# A minibinder at the strands and helices of a zinc protease

A tryptophan on a β-strand is the most distinctive residue of this site, which also offers leucines, lysines and an acidic loop. The target is an ATP-dependent zinc protease from Bacteroidota, and the binder is a helical miniprotein of 63 residues. Nothing here rests on measurement: structures and outcomes alike are predicted.

Target sequence: MPEKKNSLRLIGRREFVDFPLLDVFNVEAKIDTGAYTSSIHCSEIYIKTEDSKKTLYFVVFSDNKNHKMQRFEDFSLKAIKNSFGEVEERYIIRTLVKIGRKKIWSTISLSDRASMRYDVLIGRKLLKAKFIIDVNQTHTGGKKISRKVLKQIQIK

Starting binder: DEEIDLENMKVPKNLSPTAKKYYKAIMENGDEDYLAIFLYQARAGYSDSMIDYAYERLKRRNQ

Backbone model:
Amino acid sequence: MPEKKNSLRLIGRREFVDFPLLDVFNVEAKIDTGAYTSSIHCSEIYIKTEDSKKTLYFVVFSDNKNHKMQRFEDFSLKAIKNSFGEVEERYIIRTLVKIGRKKIWSTISLSDRASMRYDVLIGRKLLKAKFIIDVNQTHTGGKKISRKVLKQIQIK
Amino acid sequence: DEEIDLENMKVPKNLSPTAKKYYKAIMENGDEDYLAIFLYQARAGYSDSMIDYAYERLKRRNQ
Repeated sequence: MPEKKNSLRLIGRREFVDFPLLDVFNVEAKIDTGAYTSSIHCSEIYIKTEDSKKTLYFVVFSDNKNHKMQRFEDFSLKAIKNSFGEVEERYIIRTLVKIGRKKIWSTISLSDRASMRYDVLIGRKLLKAKFIIDVNQTHTGGKKISRKVLKQIQIK
Repeated sequence: DEEIDLENMKVPKNLSPTAKKYYKAIMENGDEDYLAIFLYQARAGYSDSMIDYAYERLKRRNQ
């Protein structure tokens, strides 16, 4: 059976991820199967209206070295269920995310809550059909999964 | 969310003059991250302003 270039990869409960357009690289993210939508911790989130055009501004707080103001004209405001089951409104962007060799155009919510242990949470929307998670591992970089194991997973 | 497969992504027809300029520059430099961003932005109909912003961010990374 020929292997597809987009075959499933094995990741752990924590992985390093890149956000090239945001100039954020090698950030430790929690792989969060309890969340549907991925999130990134941001500060200074605001809208500026100039000449009837709305622009979203924010600072990514993914590590101590990323203080650059971000500017997005394509964004939305959507209701997102938090970890307590409560609905919050958050700004949503779409941008490229890299985990291992996979490049994923992803929906990312902007979180301004200071109490988060991880600046980046990777949710099921991103993970779906792309990864298998082994909670006993971390920082795998997206290991190949043997053909034997792949057949067992696909046979239910 | 969509995984990007650069080998199978089609270049949109009827790119604006600005988008054509950036596509040519990206193909000459071989930056796979920017190619992925550009192709998705162009397919999704992103403004020239957003395409320019992405180019400038990723160009600086390669200098």

Each design makes one or two swaps in the reference, meaning the best binder so far, and is compared with it. Swapped residues always belong to the binder.

## The helical face and the N-terminal loop

Y40, in binder helix 2, rests against the target's tryptophan, W105. What does Y40D do?

The design is predicted to bind far more weakly, and the start remains the reference. No reliable bound structure emerges. Aspartate is short and charged, so it probably cannot replace an aromatic ring against the broad, largely nonpolar indole.

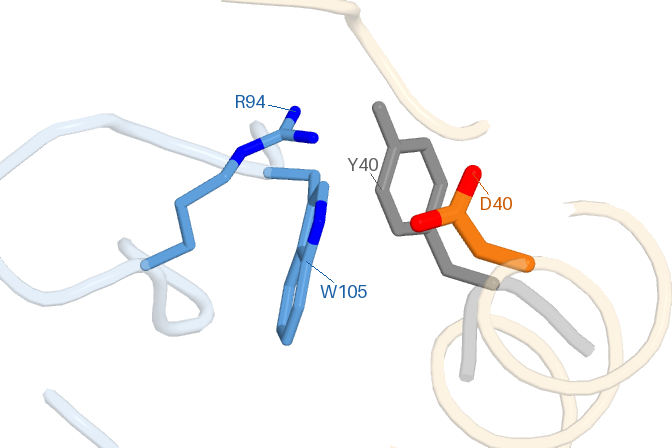
Y40D near target R94 and W105, with the old side chain gray, the new one orange and target residues blue. These views use one predicted model apiece and draw its polar contacts as dashes; a bond that most other predictions lack is treated as absent in the text.

A54, in helix 3, just grazes target L21. How does A54E compare?

This swap is expected to reduce affinity sharply and is dropped. Glutamate also only grazes L21, while binder Y46 loses target D74 and binder I4 loses its packing against target K103, despite gains elsewhere. A larger, charged group beside leucine may push the binder out of register.

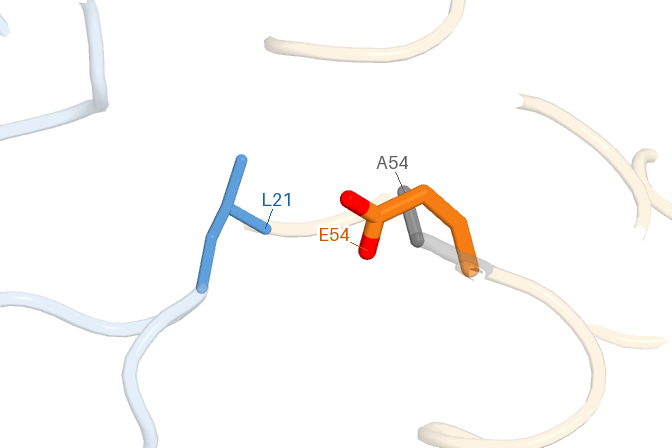
A54E beside target L21.

I4, in the N-terminal loop, makes a backbone hydrogen bond with target K103 and lies against K103 and W105. R57, in helix 3, hydrogen-bonds to target Q70 and the backbone of L21 and L22, near the like charge of K68. What follows from I4F+R57K?

The pair is predicted to be very harmful, so the reference stands. The binder's placement becomes uncertain. Lysine preserves the charge, whereas phenylalanine adds bulk beside a backbone pairing and may crowd it, but this design alone cannot separate the two.

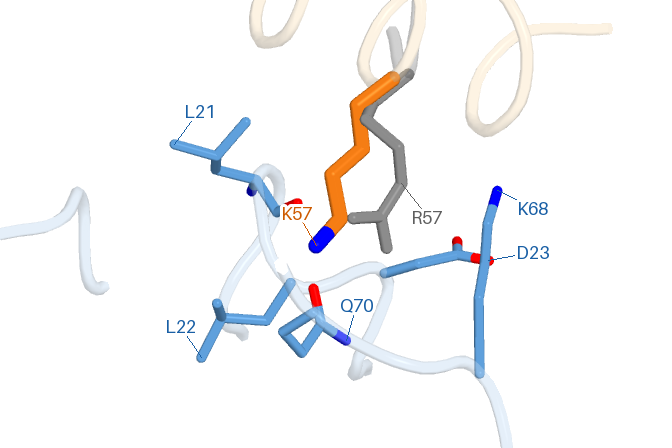
R57K laid onto the reference pose, with target L21, L22, D23, K68 and Q70.

I37, in helix 2, contacts target L21, L96 and W105, while M50, in helix 3, meets target F72 and E73. How does I37Y+M50F fare?

Much weaker binding is predicted, and neither swap is kept. Y37 loses target L96, and F50 trades target E73 for R71. Binder Y53 also loses its hydrogen bond to target Q70, although binder R57 gains a salt bridge to target D23. One or both rigid rings may fit less well than the aliphatic chains they replace.

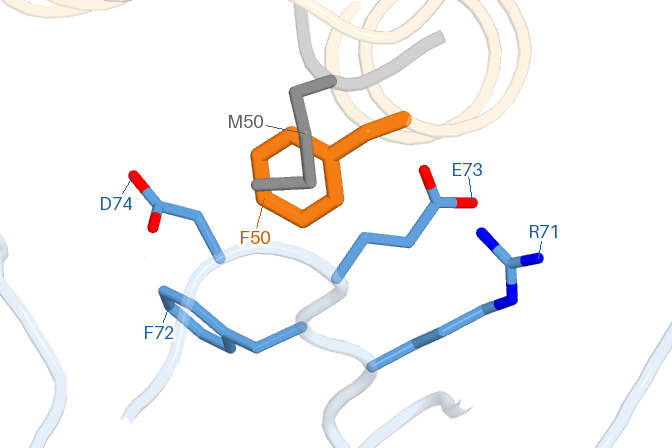
M50F beside target R71, F72, E73 and D74.

E2, in the N-terminal loop, hydrogen-bonds to target W105, backbone to backbone. What is the effect of E2Y?

It is expected to reduce affinity greatly and is set aside. The complex cannot be modelled with confidence. Tyrosine could in principle make the same backbone bond, so the contacts do not explain the loss.

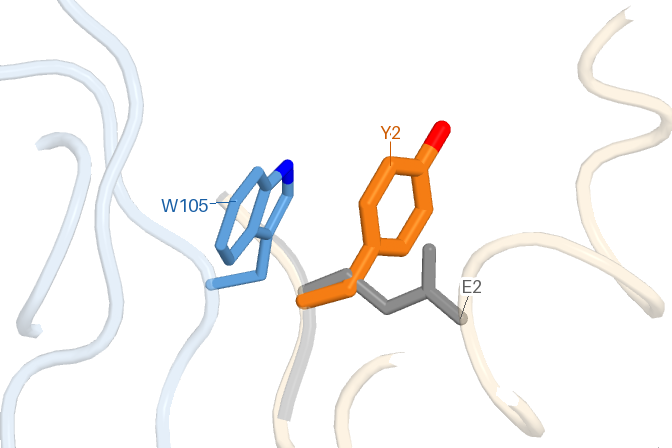
E2Y beside target W105.

## Helix 3 and the approach to it

Y46, in the loop before helix 3, leans on and hydrogen-bonds to target D74. Binder R57 reaches target L21, L22 and Q70. What happens with Y46N+R57K?

This design is predicted to bind more tightly and becomes the reference. N46 only brushes D74. K57 gives up the L22 bond but keeps L21 and Q70, forms a salt bridge with target D23 and is no longer close to target K68. Better charge pairing is a plausible cause, though neither swap is isolated. The result also points toward I4F as the trouble in I4F+R57K.

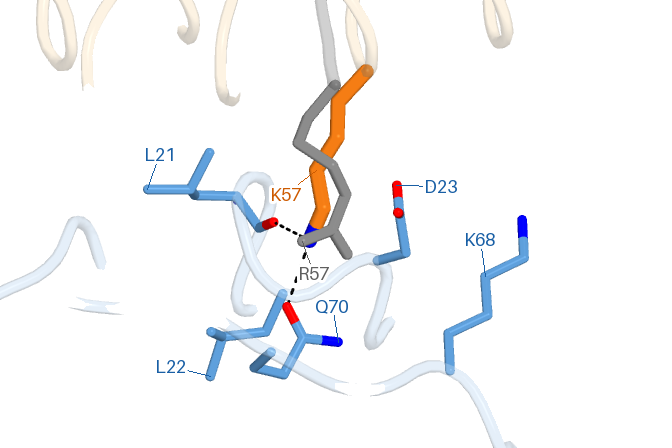
R57K among target L21, L22, D23, K68 and Q70.

Binder I4 sits by target K103 and W105, and S49, early in helix 3, hydrogen-bonds to target E73. Where does I4F+S49A rank?

It is predicted to bind far more weakly than the reference and is discarded, with no trustworthy structure to inspect. Alanine lacks serine's hydroxyl, which may matter. Both designs containing F4 fare badly, however, suggesting limited room at that position.

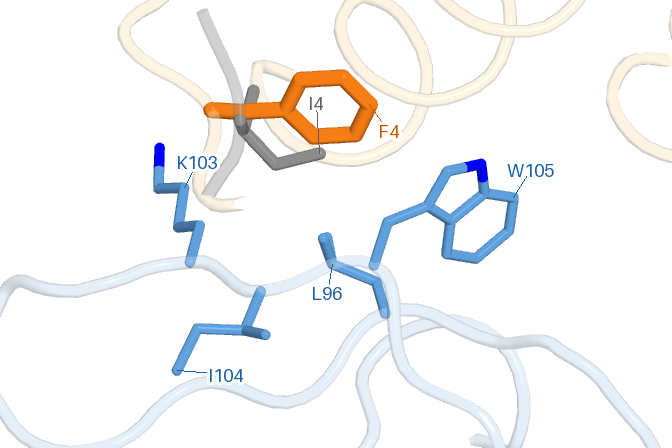
I4F near target L96, K103, I104 and W105.

A44, in helix 2, makes only glancing contact with target D74. What does A44S change?

Small as it is, the swap is predicted to be very harmful, and alanine stays. Serine finds no lasting partner, binder S47 and M50 lose target E73, and binder I4 loses its packing against target K103. The added hydroxyl may disturb how the helix leads into the loop.

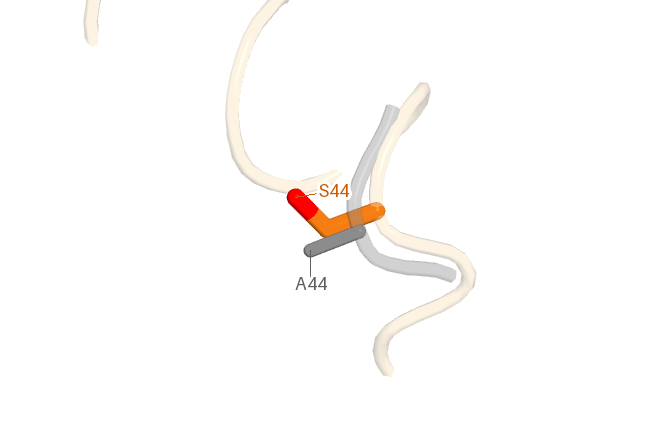
A44S, with the old binder laid onto the new pose and no target residue close enough to draw.

N62, near the end of helix 3, has no persistent contact with the target. What comes of N62H?

The swap is expected to enhance affinity and joins the reference. Histidine makes no persistent contact either, so the interface offers no direct explanation. An effect on the end of the helix is possible.

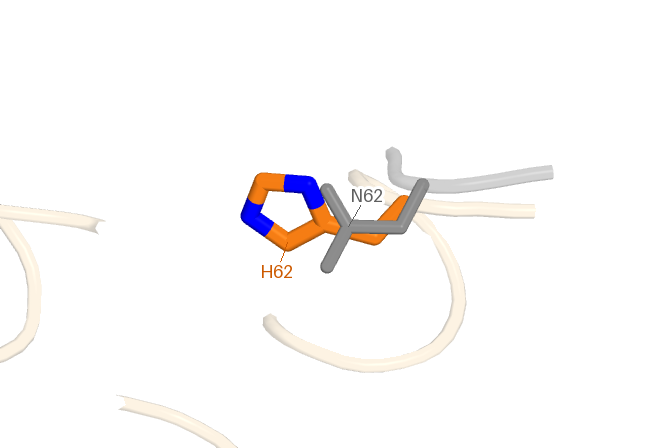
N62H, with no target residue close enough to draw.

## The two ends of the binder

In the N-terminal loop, I4 pairs with the backbone of target K103 and touches W105, while N8 has no regular target partner. How does I4D+N8L perform?

Binding is predicted to be much weaker, and both swaps are rejected. No dependable binding arrangement appears. Placing a carboxylate where a hydrocarbon meets tryptophan is probably costly, although N8L may contribute.

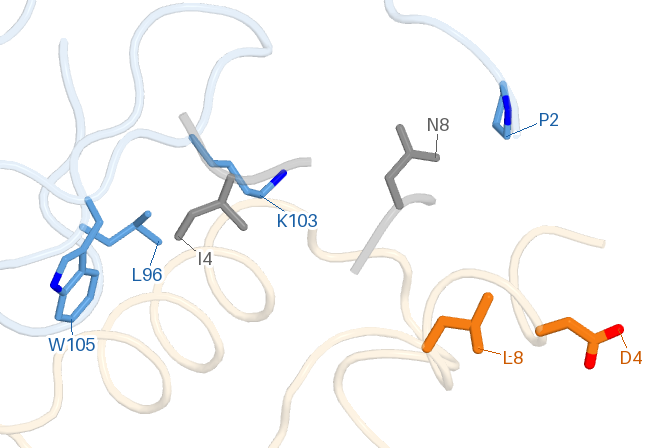
I4D+N8L laid onto the reference pose, with target P2, L96, K103 and W105.

R61, late in helix 3, lightly touches target P20 and F25. What does R61Y bring?

A large reduction in affinity is expected, so arginine remains. The binder can no longer be placed reliably. Such slight contacts do not account for this, though arginine's charge or its preference for helices might.

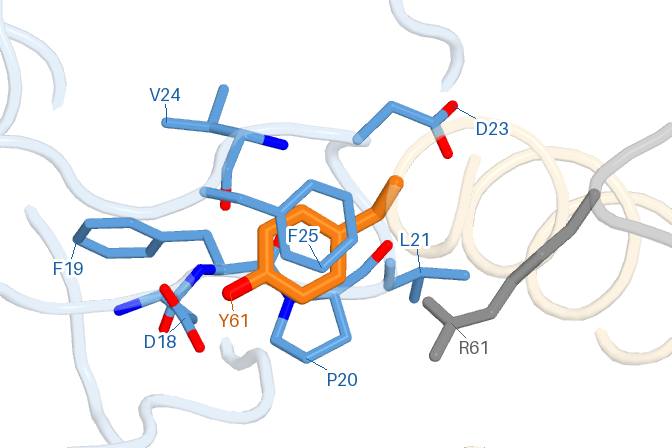
R61Y laid onto the reference pose, with nearby target residues including P20, L21, D23 and F25.

## Along the target's strands

Binder I37 lies against target L21, L96 and W105. Y53, in helix 3, hydrogen-bonds to target Q70 and the backbone of R71, and also rests on R71. What is the result of I37L+Y53D?

The design is predicted to bind far more weakly and goes no further. L37 loses target L96, and D53 holds no lasting contact. Binder M50 and K57 also let go of target F72 and L21, respectively. Removing the tyrosine plausibly loosens helix 3, but the changed branching at position 37 could share the blame.

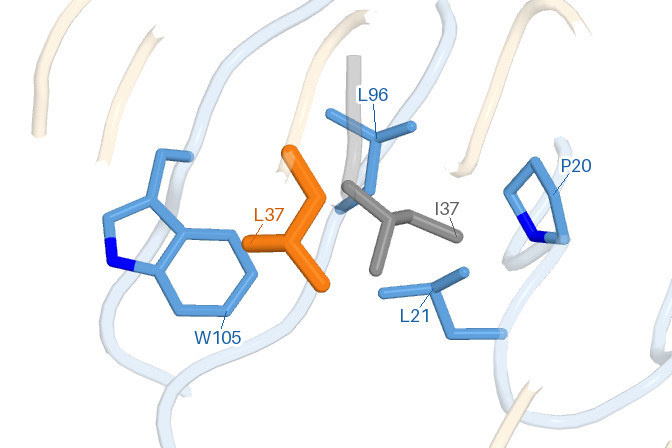
I37L among target P20, L21, L96 and W105.

Binder I4 touches target W105 and bonds to the K103 backbone, while its loop neighbor D5 has no stable target contact. How does I4V+D5R turn out?

Together the swaps are predicted to be helpful, and this design is the new reference. V4 keeps the backbone bond and nestles against target K103 and I104 instead of W105. R5 just reaches target S7. Valine is compact and favors extended backbones, which may suit pairing with a strand, although the charge reversal at position 5 could also matter.

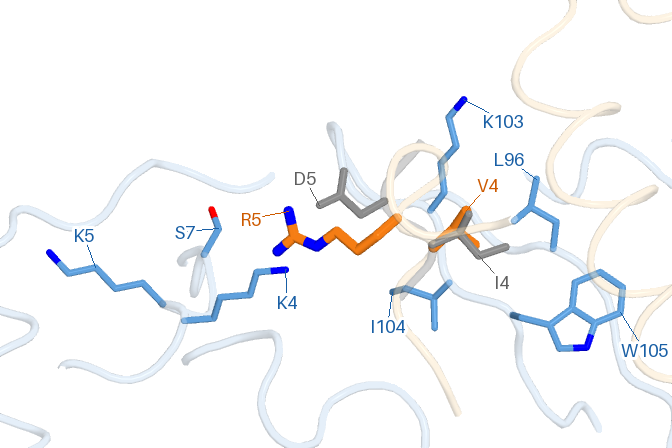
I4V+D5R with nearby target residues including S7, K103, I104 and W105.

## Helix 2 and the contacts with the acidic loop

Y34, in helix 2, now lies against target L21, and binder N46 skims target D74. What do Y34F+N46S do?

They are expected to reduce affinity markedly and are not retained. F34 loses steady contact, while S46 still skims D74. Some contacts form elsewhere, but binder E32 loses its salt bridge to target K103, and binder D33 leaves target P20 and L96. The tyrosine hydroxyl may help seat this part of helix 2, though N46S cannot be excluded.

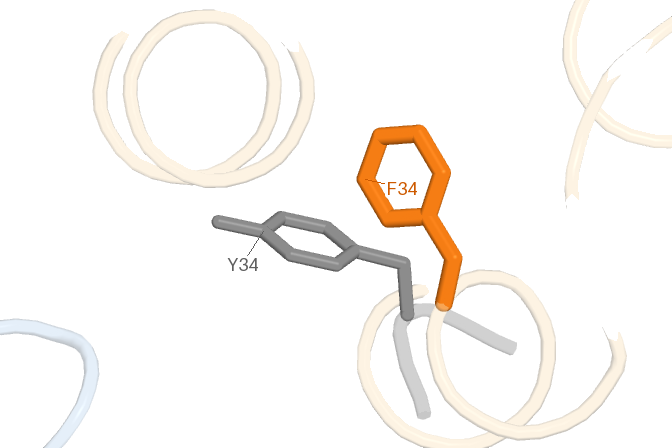
Y34F, with the old binder laid onto the new pose and no target residue close enough to draw.

E32, in helix 2, forms a salt bridge with target K103, and binder S49 hydrogen-bonds to target R71 and E73. How does E32Y+S49K compare?

The combination is predicted to be very harmful, leaving the reference unchanged. Its bound structure is uncertain. Tyrosine cannot make the salt bridge, and lysine, although opposite in charge to E73, may be too long for serine's place or be repelled by R71.

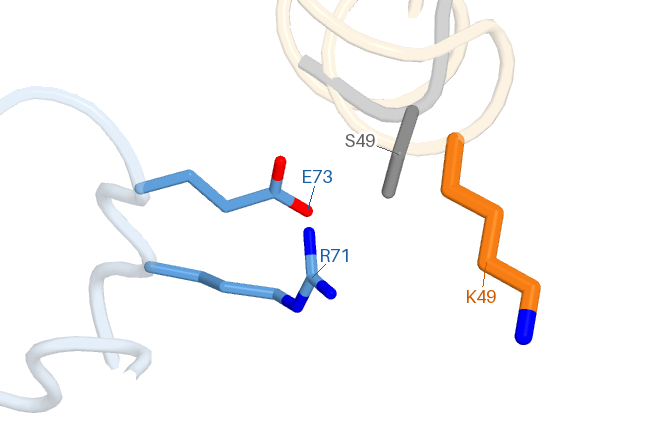
S49K laid onto the reference pose, beside target R71 and E73.

In helix 2, Y34 meets target L21 and Y40 meets target W105. What follows from Y34W+Y40L?

Far weaker binding is predicted, so both tyrosines stay. W34 has no steady partner, while L40 still reaches W105. Binder V4, A36 and Y53 lose their packing against target I104, L96 and Q70, respectively. Either change of shape might shift the binder enough to loosen these scattered contacts.

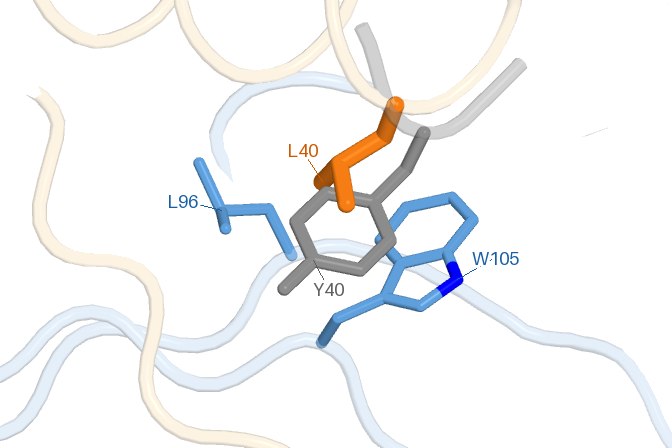
Y40L beside target L96 and W105.

Also in helix 2, A36 sits against target L96, and Q41 faintly contacts target L21. What happens with A36W+Q41V?

These swaps are expected to reduce affinity severely and are left behind. No convincing complex is obtained. Tryptophan probably overfills a space suited to a methyl group, and valine may also destabilize the helix.

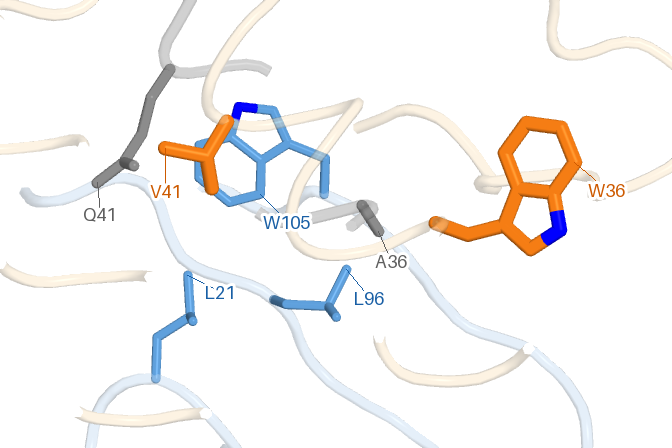
A36W+Q41V near target L21, L96 and W105.

Binder A36 touches target L96, and S47, in the loop before helix 3, hydrogen-bonds to target E73. How does A36L+S47R fare?

The design is predicted to bind much more weakly and is not adopted. Its position on the target is unresolved. Both larger residues tried at position 36 accompany large losses, consistent with tight space, but neither is tested alone. Arginine may also be unable to reproduce serine's short hydrogen bond.

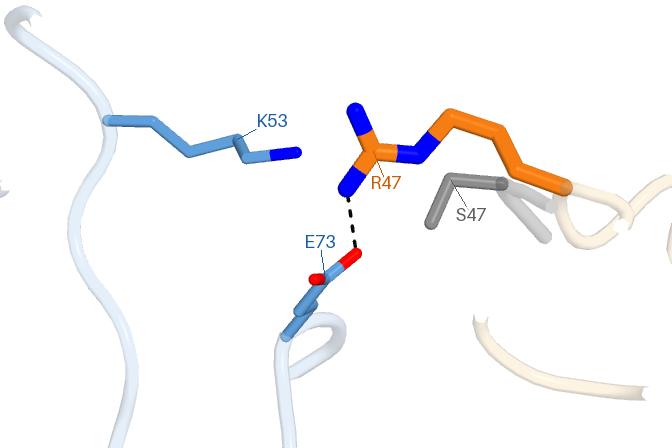
S47R near target K53 and E73.

Binder Y34 contacts target L21, and binder M50 lies across target F72 and E73. What is the effect of Y34F+M50Y?

The pair is predicted to be highly harmful, and the reference holds. There is no reliable structure from which to read new contacts. Y34F and an aromatic residue at position 50 each appear in an earlier unfavorable pair, so the missing hydroxyl, the loss of methionine's flexibility, or both may be responsible.

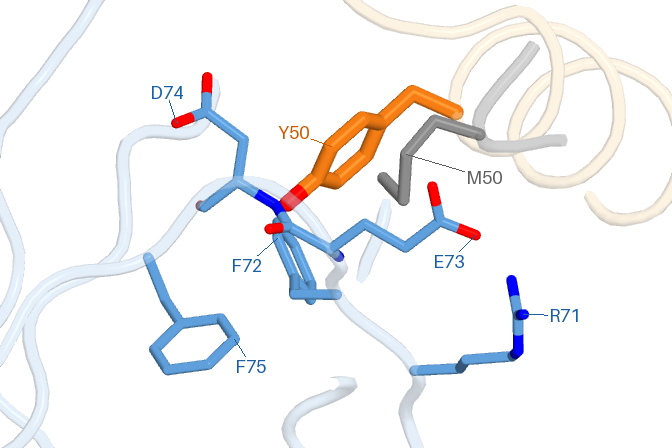
M50Y laid onto the reference pose, with target R71, F72, E73, D74 and F75.

## The whole interface

The best design carries I4V+D5R+Y46N+R57K+N62H. It is predicted to bind far more tightly than the start, and its interface is modelled with confidence.

Final binder: DEEVRLENMKVPKNLSPTAKKYYKAIMENGDEDYLAIFLYQARAGNSDSMIDYAYEKLKRRHQ

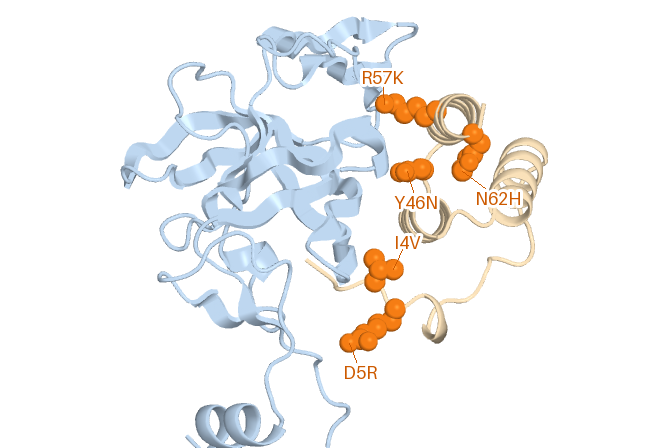
The final complex, with the target pale blue, the binder pale orange and side chains that differ from the start as orange spheres.

The predictions favor an N-terminal loop that pairs with the backbone of target W105 and K103 through binder positions 2 and 4. Glutamate is preferred to tyrosine at position 2. Valine or isoleucine suits position 4, while designs with a ring or an acid there fare poorly. Binder D1 bonds to target T107 and L126, and binder E3 pairs with target K102, though neither is varied.

In helix 2, they favor aromatic Y40 against target W105, with Y34, small A36 and branched I37 covering target L21 and L96. Acidic E32 and D33 meet the target's lysines, K98 and K103. Further along the binder, the short hydroxyl groups of S47 and S49 engage target E73, flexible M50 meets target F72, Y53 holds target Q70 and R71, and K57 supplies a positive charge for target D23.

Many of these preferences come from paired swaps and remain tentative. The clearest things to avoid, according to the single-swap predictions, are an acid at position 40 or 54, serine at 44, and tyrosine at 2 or 61. The paired swaps also argue against bulk at 36 and aromatic rings at 50.